The target is RNA polymerase sigma-70 factor (ECF subfamily) from Ilumatobacter.

Target sequence: MEPNTRVMRSMVVQVTENHDGSATGGTPTTSAATTATTADAAPATRLRTDDFDEFCVAVQPSLARALALTLNDAELGRDAAAEGLTRAWARWSSVSAMDNPAGWVYRVGLNWARSRLRKRRREVSTAFPPDRSRTSAAIDGYDDAVAGALARLSPDHRAVVVARYYLDWSEAATAAALEVPAGTVKSRLSRALERLDDDLRSDG

Starting nanobody (VHH), numbered sequentially along the chain: QLQLVESGGGLVQAGGSLRLSCTASGSRSIMGWFRQGPGKEREFVAYIIILVGRTYYADSVKGRFTISRDNAKNTLYLQMNSLKSEDTAVYYCAAWRLRSGTPDVWGKGTRVTVSS

The predicted pose of the binder on its target:
């Protein structure tokens, strides 16, 4: 299924109703780019079961960024992704057999990072505060208003937004990855989107 | 109130490149580009979920067009490479809230003409 088909289909329908009417189809497919020309004689490489190095290349950039957004900390996010992948290496036979190995890595990395944050809080009396000036630059240079809105969400709401809209995971996949009921994902997302819209609203 | 102002349109030869800009006076969760060719309905080109940096493209422009954003200037870009006559259109910048899923602010558009 195409990433963010829900948003894309909504845009196509809304645009036609608001401007021209009649058209219902965007192009929801992920792409023909998944059809490898040189590997035609080697079909269906079993990425989830075959080569851990190929898995890492495929997912590390997106998982590192997703964890950085979720944690509001670029360095911790990169470290969390690295830790999750390290643990996936140790258990690759079982992880590669999962429906969403990237989801397993995300959860393990997120849990590791949250444990690190709790440890930092116990040591905070002598620690310097985190430098938040790098958050927008480390997360691809978003303006301060947008970066601030995401950062002002609770960690749980931020995790759902990132999983649903950056990683483009279904509600069910998000629920599995975050180890919460699907209804909890739905309610957290609804509240988070309302908060984000309120924070980003133009005055007027 | 949010305002969007496009620029960068013009005449370009097939195979050429052009970069469109859209400056916003405020923020929304999503910004994107739509276009309307002669005698055609307005169609989606690309969008970015600004909040998380995720981008999406219409199949007709994948690999040729790149959407991006300047963090300092609240400016959205559309880099258009390998232009074809079919890309001739008025290009509109749009913005919307993630929850609504529909554009609620539009620019006035900038014309791109691709000659053979």
């Amino acid at each position: 299924m195409e990433p963010n088909t829900r948003v894309m289909r909504s845009m196509v329908v809304q645009v036609t109703e608001n401007h021209d009417g009649s058209a219902t189809g965007g192009t929801p497919t992920t792409s023909a780019a998944t059809t490898a020309t040189t590997a035609d004689a080697a079909p269906a490489t079993r990425l989830r079961t075959d080569d851990f190095d190929e898995f890492c290349v495929a997912v590390q950039p997106s998982l590192a960024r997703a964890l950085a957004l979720t944690l509001n900390d670029a360095e911790l996010g990169r470290d969390a992704a690295a830790e999750g992948l390290t643990r996936a290496w140790a258990r690759w036979s079982s992880v590669s057999a999962m429906d969403n190995p990237a989801g397993w890595v995300y959860r393990v990395g997120l849990n590791w990072a949250r444990s690190r944050l709790r440890k930092r809080r116990r040591e905070v009396s002598t620690a310097f505060p985190p430098d938040r000036s790098r958050t927008s630059a480390a997360i691809d240079g978003y303006d301060d208003a947008v970066a601030g809105a995401l950062a002002r969400l609770s960690p749980d709401h931020r995790a759902v937004v990132v999983a649903r809209y950056y990683l483009d995971w279904s509600e069910a996949a998000t629920a599995a990855a975050l180890e919460v009921p699907a209804g909890t994902v739905k309610s957290r997302l609804s509240r988070a989107l309302e908060r984000l819209d309120d924070d980003l609203r133009s005055d007027g | 109130q949010l305002q969007l102002v496009e620029s960068g349109g013009g005449l370009v030869q097939a195979g050429g490149s052009l970069r469109l800009s859209c400056t916003a006076s405020g923020s929304r969760s999503i910004m994107g580009w739509f276009r309307q060719g002669p005698g055609k309905e307005r169609e989606f080109v690309a969008y970015i979920i600004i909040l998380v940096g995720r981008t999406y493209y219409a199949d007709s422009v994948k690999g040729r067009f790149t959407i991006s954003r300047d963090n300092a200037k609240n400016t959205l870009y559309l880099q258009m490479n390998s232009l074809k006559s079919e890309d001739t259109a008025v290009y509109y910048c749009a913005a919307w809230r993630l929850r609504s899923g529909t554009p609620d602010v539009w620019g006035k558009g900038t014309r791109v003409t691709v000659s053979s």

Every structure and binding outcome here comes from computation rather than experiment.

If T102P is introduced into the starting binder, our first template, binding to the target is predicted to weaken greatly. Binder T102 has no stable contact with the target, yet the variant cannot be placed with confidence. Proline restricts the backbone and removes an amide hydrogen, so it may distort the loop that carries binder L98 and R99 to the target.

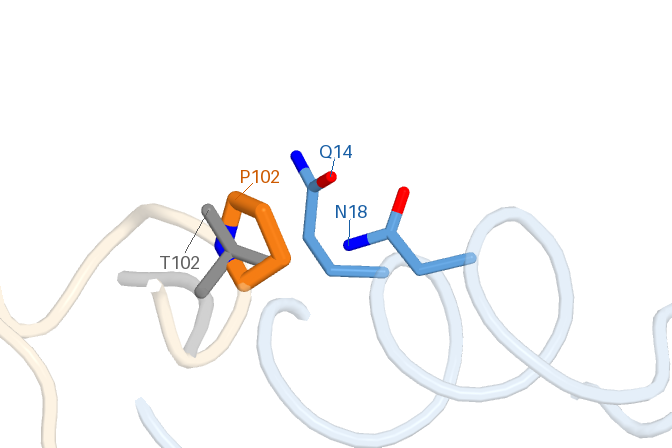
T102P laid onto the template's pose, with the old side chain in gray, the new in orange, and target Q14 and N18 in blue. Dashes in these pictures mark polar contacts in a single prediction; the discussion ignores those that don't recur across predictions.

For the R54K and T102E variant, predicted binding improves. Like the arginine, binder K54 rests against target Y166 and hydrogen bonds to its backbone, but it adds a salt bridge with target D168. E102 forms another with target R9. The pose shifts, bringing binder I30 and W96 onto target V7 while a few other contacts lapse. Either charge pair could contribute, and this variant becomes the template.

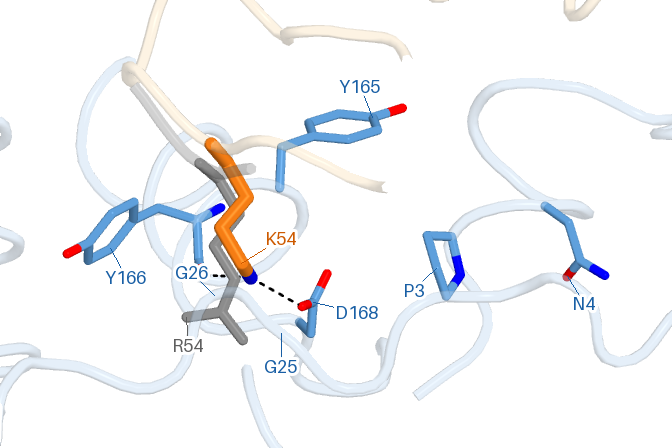
R54K with target Y165, Y166 and D168.

The K54L variant's predicted affinity for the target, compared with that of the template, is far lower. Lysine supplies the hydrogen bond to target Y166 and the salt bridge with D168, and with leucine no reliable pose emerges. A hydrocarbon side chain can form neither interaction, which suggests that packing alone is insufficient here.

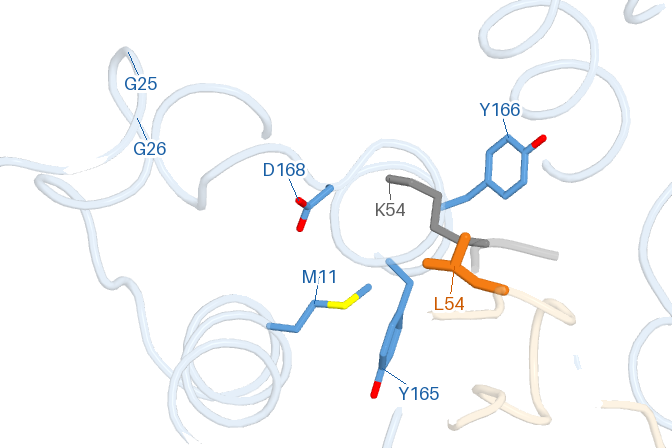
K54L with target M11, Y165, Y166 and D168.

Modelled binding of this binder, given Y47I, T55V and R99N, drops. Binder Y47 lies against target V7 and M8, whereas I47 only grazes M11. N99 still meets target L193 but loses the salt bridge with D197, which binder R97 takes up in a shifted pose. Position 55 makes no lasting contact either way. Lost aromatic packing and the shorter, neutral side chain at 99 are both plausible causes.

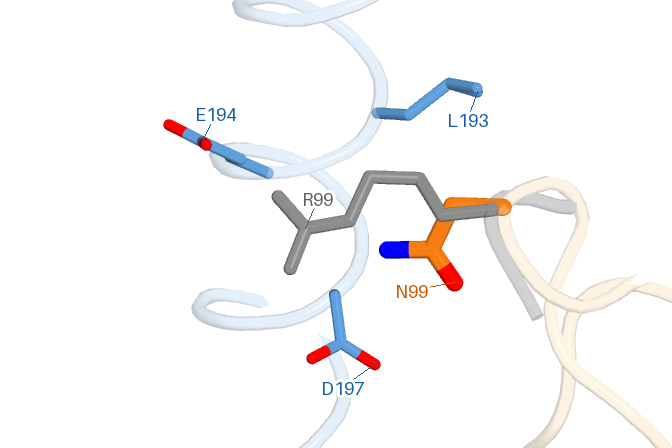
R99N with target L193, E194 and D197.

If I30L and Y47V are introduced, binding is expected to weaken. Binder I30 touches target V7, and Y47 touches V7 and M8, but neither replacement keeps a steady contact. Binder W96 also loses its hydrogen bond to the backbone of target V7 as the pose moves. Both variants with a smaller residue at 47 thus fare worse, although neither isolates that mutation.

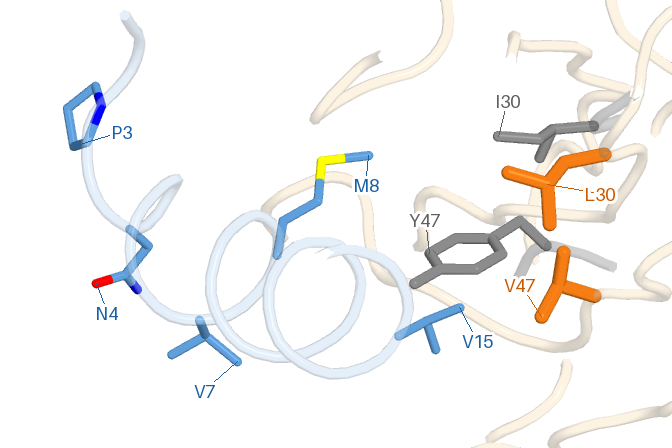
Y47V and I30L with target N4, V7 and M8.

For the Y56E variant, computed binding persists about unchanged. Binder Y56 leans on target P3, while the glutamate sits near the like charge of target D168. The pose adjusts, binder R99 gains contact with target E194, and the salt bridge from binder E102 to target R9 disappears. The changes may offset one another, or that bridge may matter little. The template keeps Y56.

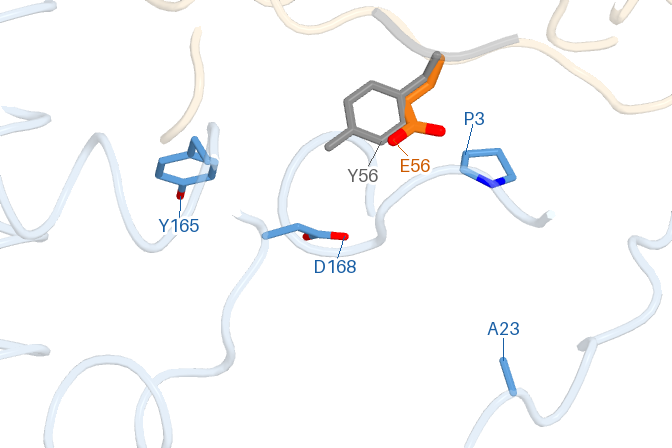
Y56E with target P3, Y165 and D168.

Seemingly, the I50L, S100E and D104E variant's affinity is higher than the template's, as modelled. Binder L50 packs against target V146, just as isoleucine does. S100 has a backbone hydrogen bond to target R9, whereas E100 only brushes R6, V7 and R9, and position 104 has no steady partner before or after. The pose shifts, and binder L51 leaves target L150. These contacts do not explain the gain, but all three mutations enter the template.

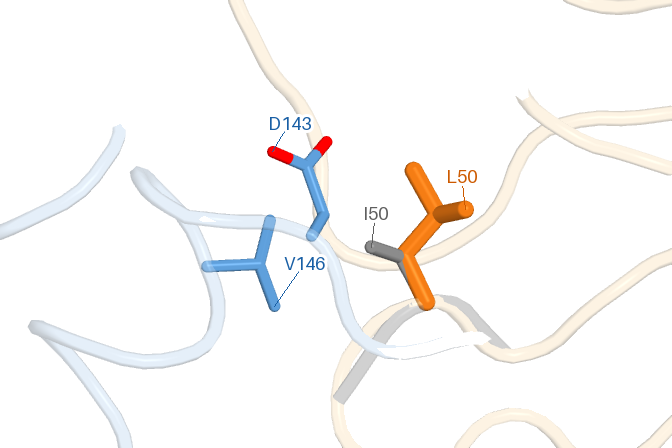
I50L with target D143 and V146.

Predicted binding, given Y47T, V52Y and K54L, drops sharply, and no dependable pose is found. In the template, binder Y47 covers target V7 and M8, V52 fits against target L69 and Y166, and K54 hydrogen bonds to the Y166 backbone. K54L is very damaging alone in an earlier template and could account for this result, so little can be concluded about the other two mutations.

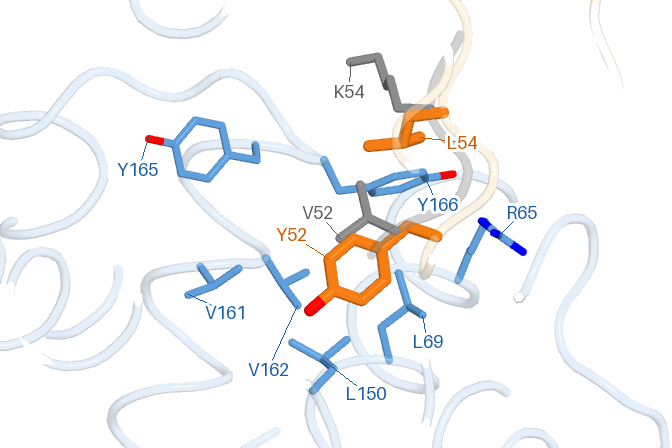
V52Y and K54L laid onto the template's pose, with target R65, L69, Y165 and Y166.

If R28M and I49F are introduced, binding is predicted to weaken severely. Binder R28 only skims target V146 and L200, while I49 nestles against target V7 and Y165. The variant has no trustworthy placement. Phenylalanine preserves hydrophobic character, but its rigid ring may be too large for that space, and an effect of removing the charge at 28 cannot be excluded.

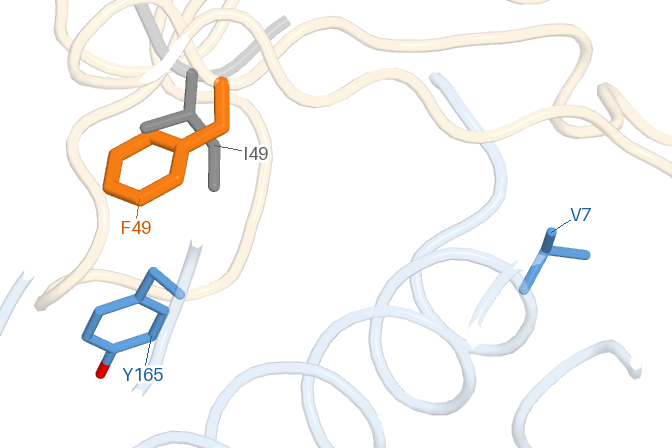
I49F with target V7 and Y165.

For the L51V variant, modelled binding improves. Binder L51 touches target V146 and L196, and the shorter valine keeps only L196. As the binder resettles, its S27 reaches target L200, although its V52 leaves target L69 and its N71 loses a hydrogen bond to target Y142. A compact side chain may let the binder sit more comfortably against these helices. V51 is carried forward in the new template.

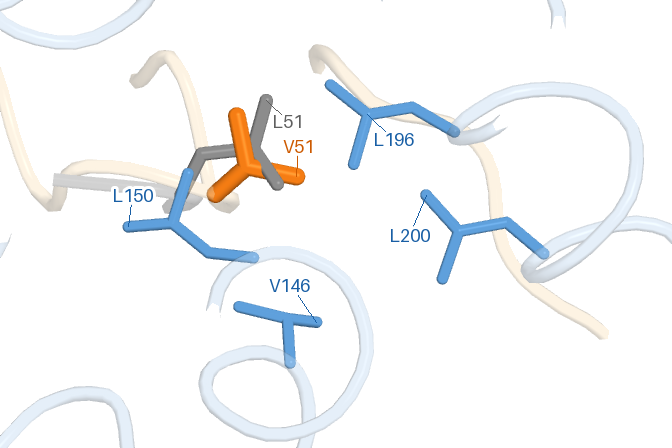
L51V with target V146, L150, L196 and L200.

Compared with the template, the R99L and E102T variant has a much lower predicted affinity. Binder R99 lies along target L193 and E194 and forms a salt bridge with D197, whereas E102 by now hardly reaches target V7. The variant's pose is too uncertain to interpret. Losing arginine seems the likelier cause, since leucine can imitate its hydrocarbon stem but not its charged tip.

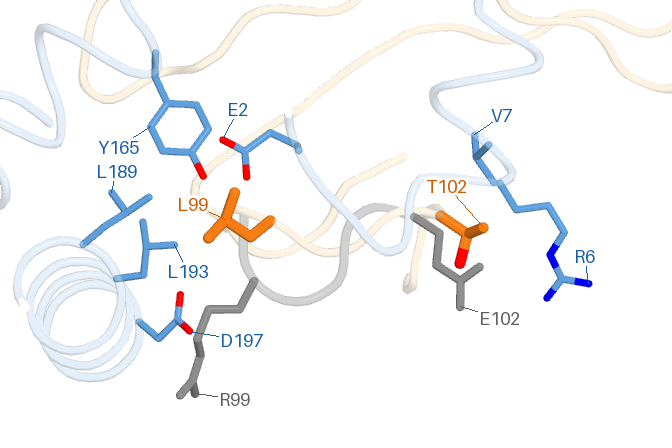
R99L and E102T laid onto the template's pose, with target R6, V7, L193 and D197.

Computed binding, given G26Y and I49R, falls steeply, leaving no credible pose. Binder G26 has no regular target contact, while I49 rests on target Y165. Arginine would put a long, charged side chain at a hydrophobic contact, which is probably costly. Replacing glycine could also restrict the shapes available to its loop.

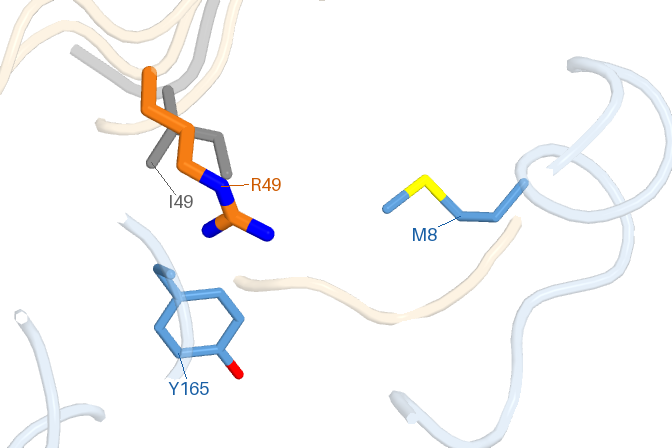
I49R laid onto the template's pose, with target M8 and Y165.

If V52F is introduced, binding is expected to weaken. Binder V52 contacts target Y165 and Y166. Phenylalanine keeps both, reaches target L69, L150, V161 and V162, and makes a backbone hydrogen bond to R65. However, the pose shifts, and despite new hydrogen bonds from binder S27, I49 leaves target Y165 and R99 loses its salt bridge with target D197. Filling one hydrophobic patch apparently comes at the expense of more valuable interactions.

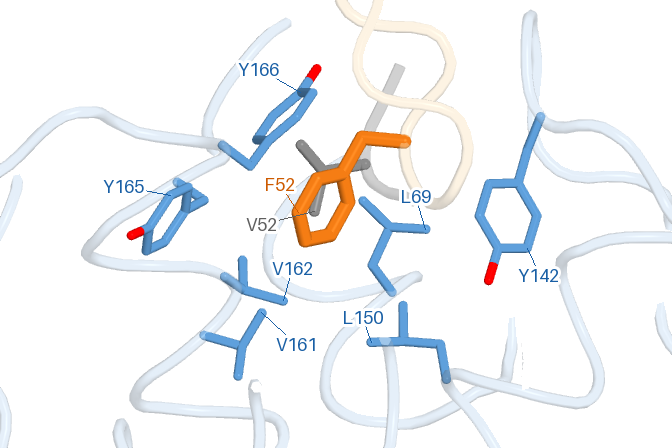
V52F with target L69, L150, V161, V162, Y165 and Y166.

For the R99L and G101S variant, predicted binding deteriorates greatly. The binder adopts a different pose, in which residue 99 abandons target L193, E194 and D197 for the hydrophobic L69, V146 and L150. Binder residue 101 moves from faint contact with target N4, V7 and M8 to faint contact with A138, I139 and D143. This fits a role for R99 in orienting the binder, though the loss of glycine's flexibility may contribute.

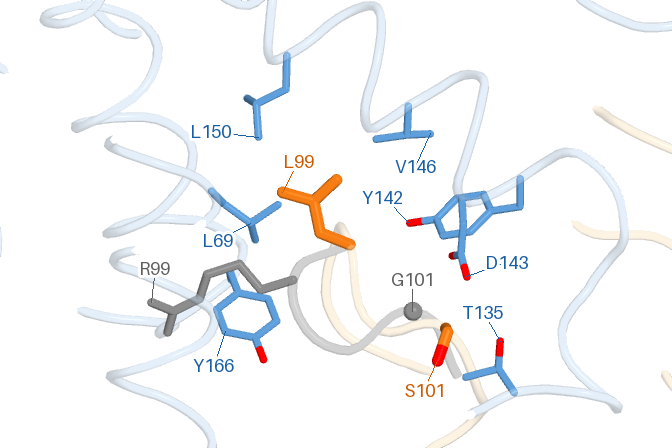
R99L and G101S, with the template laid onto the new pose, near target L69, D143, V146 and L150.

The R28N, V52R and E102F variant's modelled affinity is far below the template's. Binder R28 and E102 are marginal contacts, while V52 sits against target Y165 and Y166. No convincing pose remains to inspect. Arginine at 52 is a reasonable suspect because it brings both bulk and charge to a largely nonpolar patch, but its effect is not isolated.

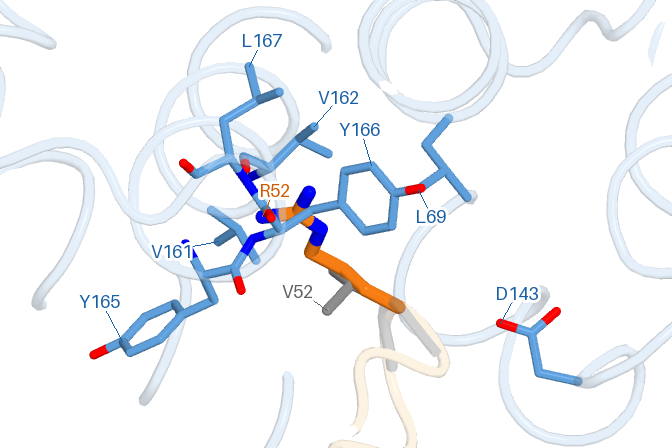
V52R laid onto the template's pose, with target L69, V161, V162, Y165 and Y166.

Predicted binding of this binder, given I49N, drops heavily. Isoleucine packs against target Y165, which asparagine scarcely reaches. In the shifted pose, binder S27 and Y47 lose target L200 and M8, respectively, and new contacts from binder V51, Y56 and P103 do not compensate. Asparagine is polar and only somewhat smaller, so this single mutation points to a need for nonpolar surface at 49.

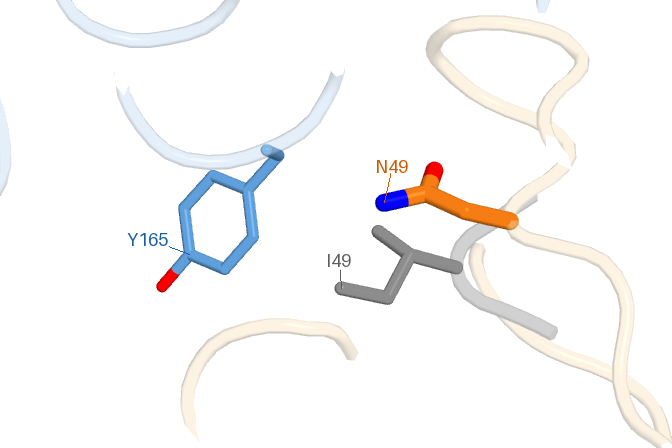
I49N with target Y165.

If S27N, V51Y and E102W are introduced, computed binding weakens greatly. Binder N27 retains target L200, Y51 extends from target L196 to V146 and L200, and W102 spreads over target T5, M8 and R9, where glutamate only grazes V7. The pose moves, and binder Y47 loses target M8. The mostly added contacts do not explain so large a decline, although a bulky residue at 51 runs against the preference suggested by L51V.

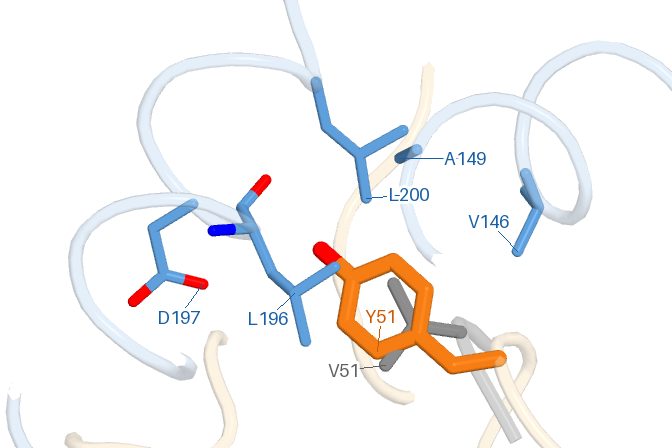
V51Y with target V146, A149, L196 and L200.

For the I49V, R97S and L98I variant, predicted binding stays about level. Binder V49 loses steady contact with target Y165, S97 replaces packing against target D197 with a hydrogen bond, and I98 keeps leucine's contacts with target Y165 and L193. Binder R28 and E104 also engage target R201, the latter through a salt bridge. Gains may balance losses here, and the template is unchanged.

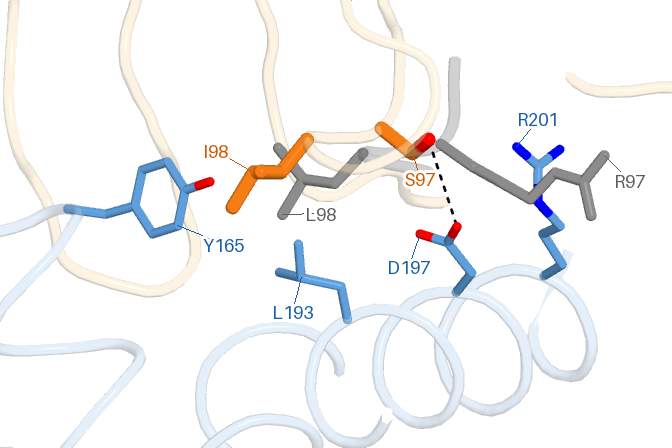
L98I and R97S with target Y165, L193, D197 and R201.

The best design overall carries I50L, L51V, R54K, S100E, T102E and D104E. Its predicted binding is far better than that of the starting nanobody, and its interface is modelled with confidence.

Final sequence: QLQLVESGGGLVQAGGSLRLSCTASGSRSIMGWFRQGPGKEREFVAYIILVVGKTYYADSVKGRFTISRDNAKNTLYLQMNSLKSEDTAVYYCAAWRLREGEPEVWGKGTRVTVSS

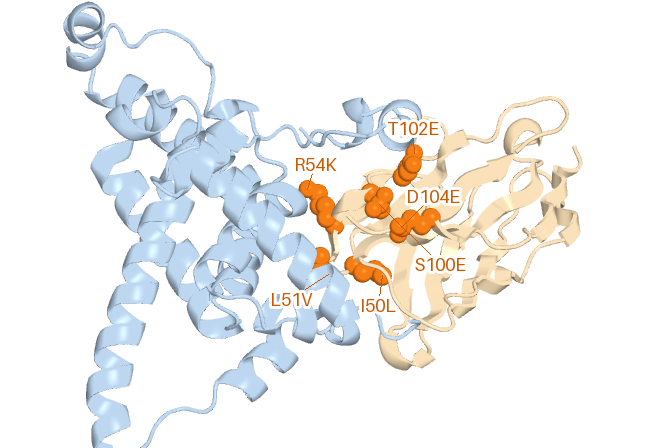
The whole final complex, with the target in pale blue, the binder in pale orange and the side chains that differ from the start as orange spheres.

The predictions favor a binder that lays modestly sized aliphatic side chains against the target's helices. Binder I49, V52 and L98 gather around target Y165, with V52 also meeting Y166 and L98 meeting L193. Binder L50 and V51 cover target V146 and L196. Valine is preferred to leucine at 51 and to phenylalanine at 52, so greater contact area is not enough.

Around this core, the predictions favor long, positively charged side chains: K54 to hydrogen bond with the backbone of target Y166, and probably R99 to pair with target D197. The binder's aromatic F44 and Y47 meet target M11 and M8, while its polar S27 and N71 reach target L200 and D143. The glutamates at 100, 102 and 104 accompany improvements but have no established individual benefit.

The clearest things to avoid are asparagine at 49, phenylalanine at 52, leucine at 54 and proline at 102. Variants with several mutations also argue, less directly, against shrinking Y47, replacing R99, or putting large aromatic or charged side chains into the hydrophobic stretch from 49 to 52.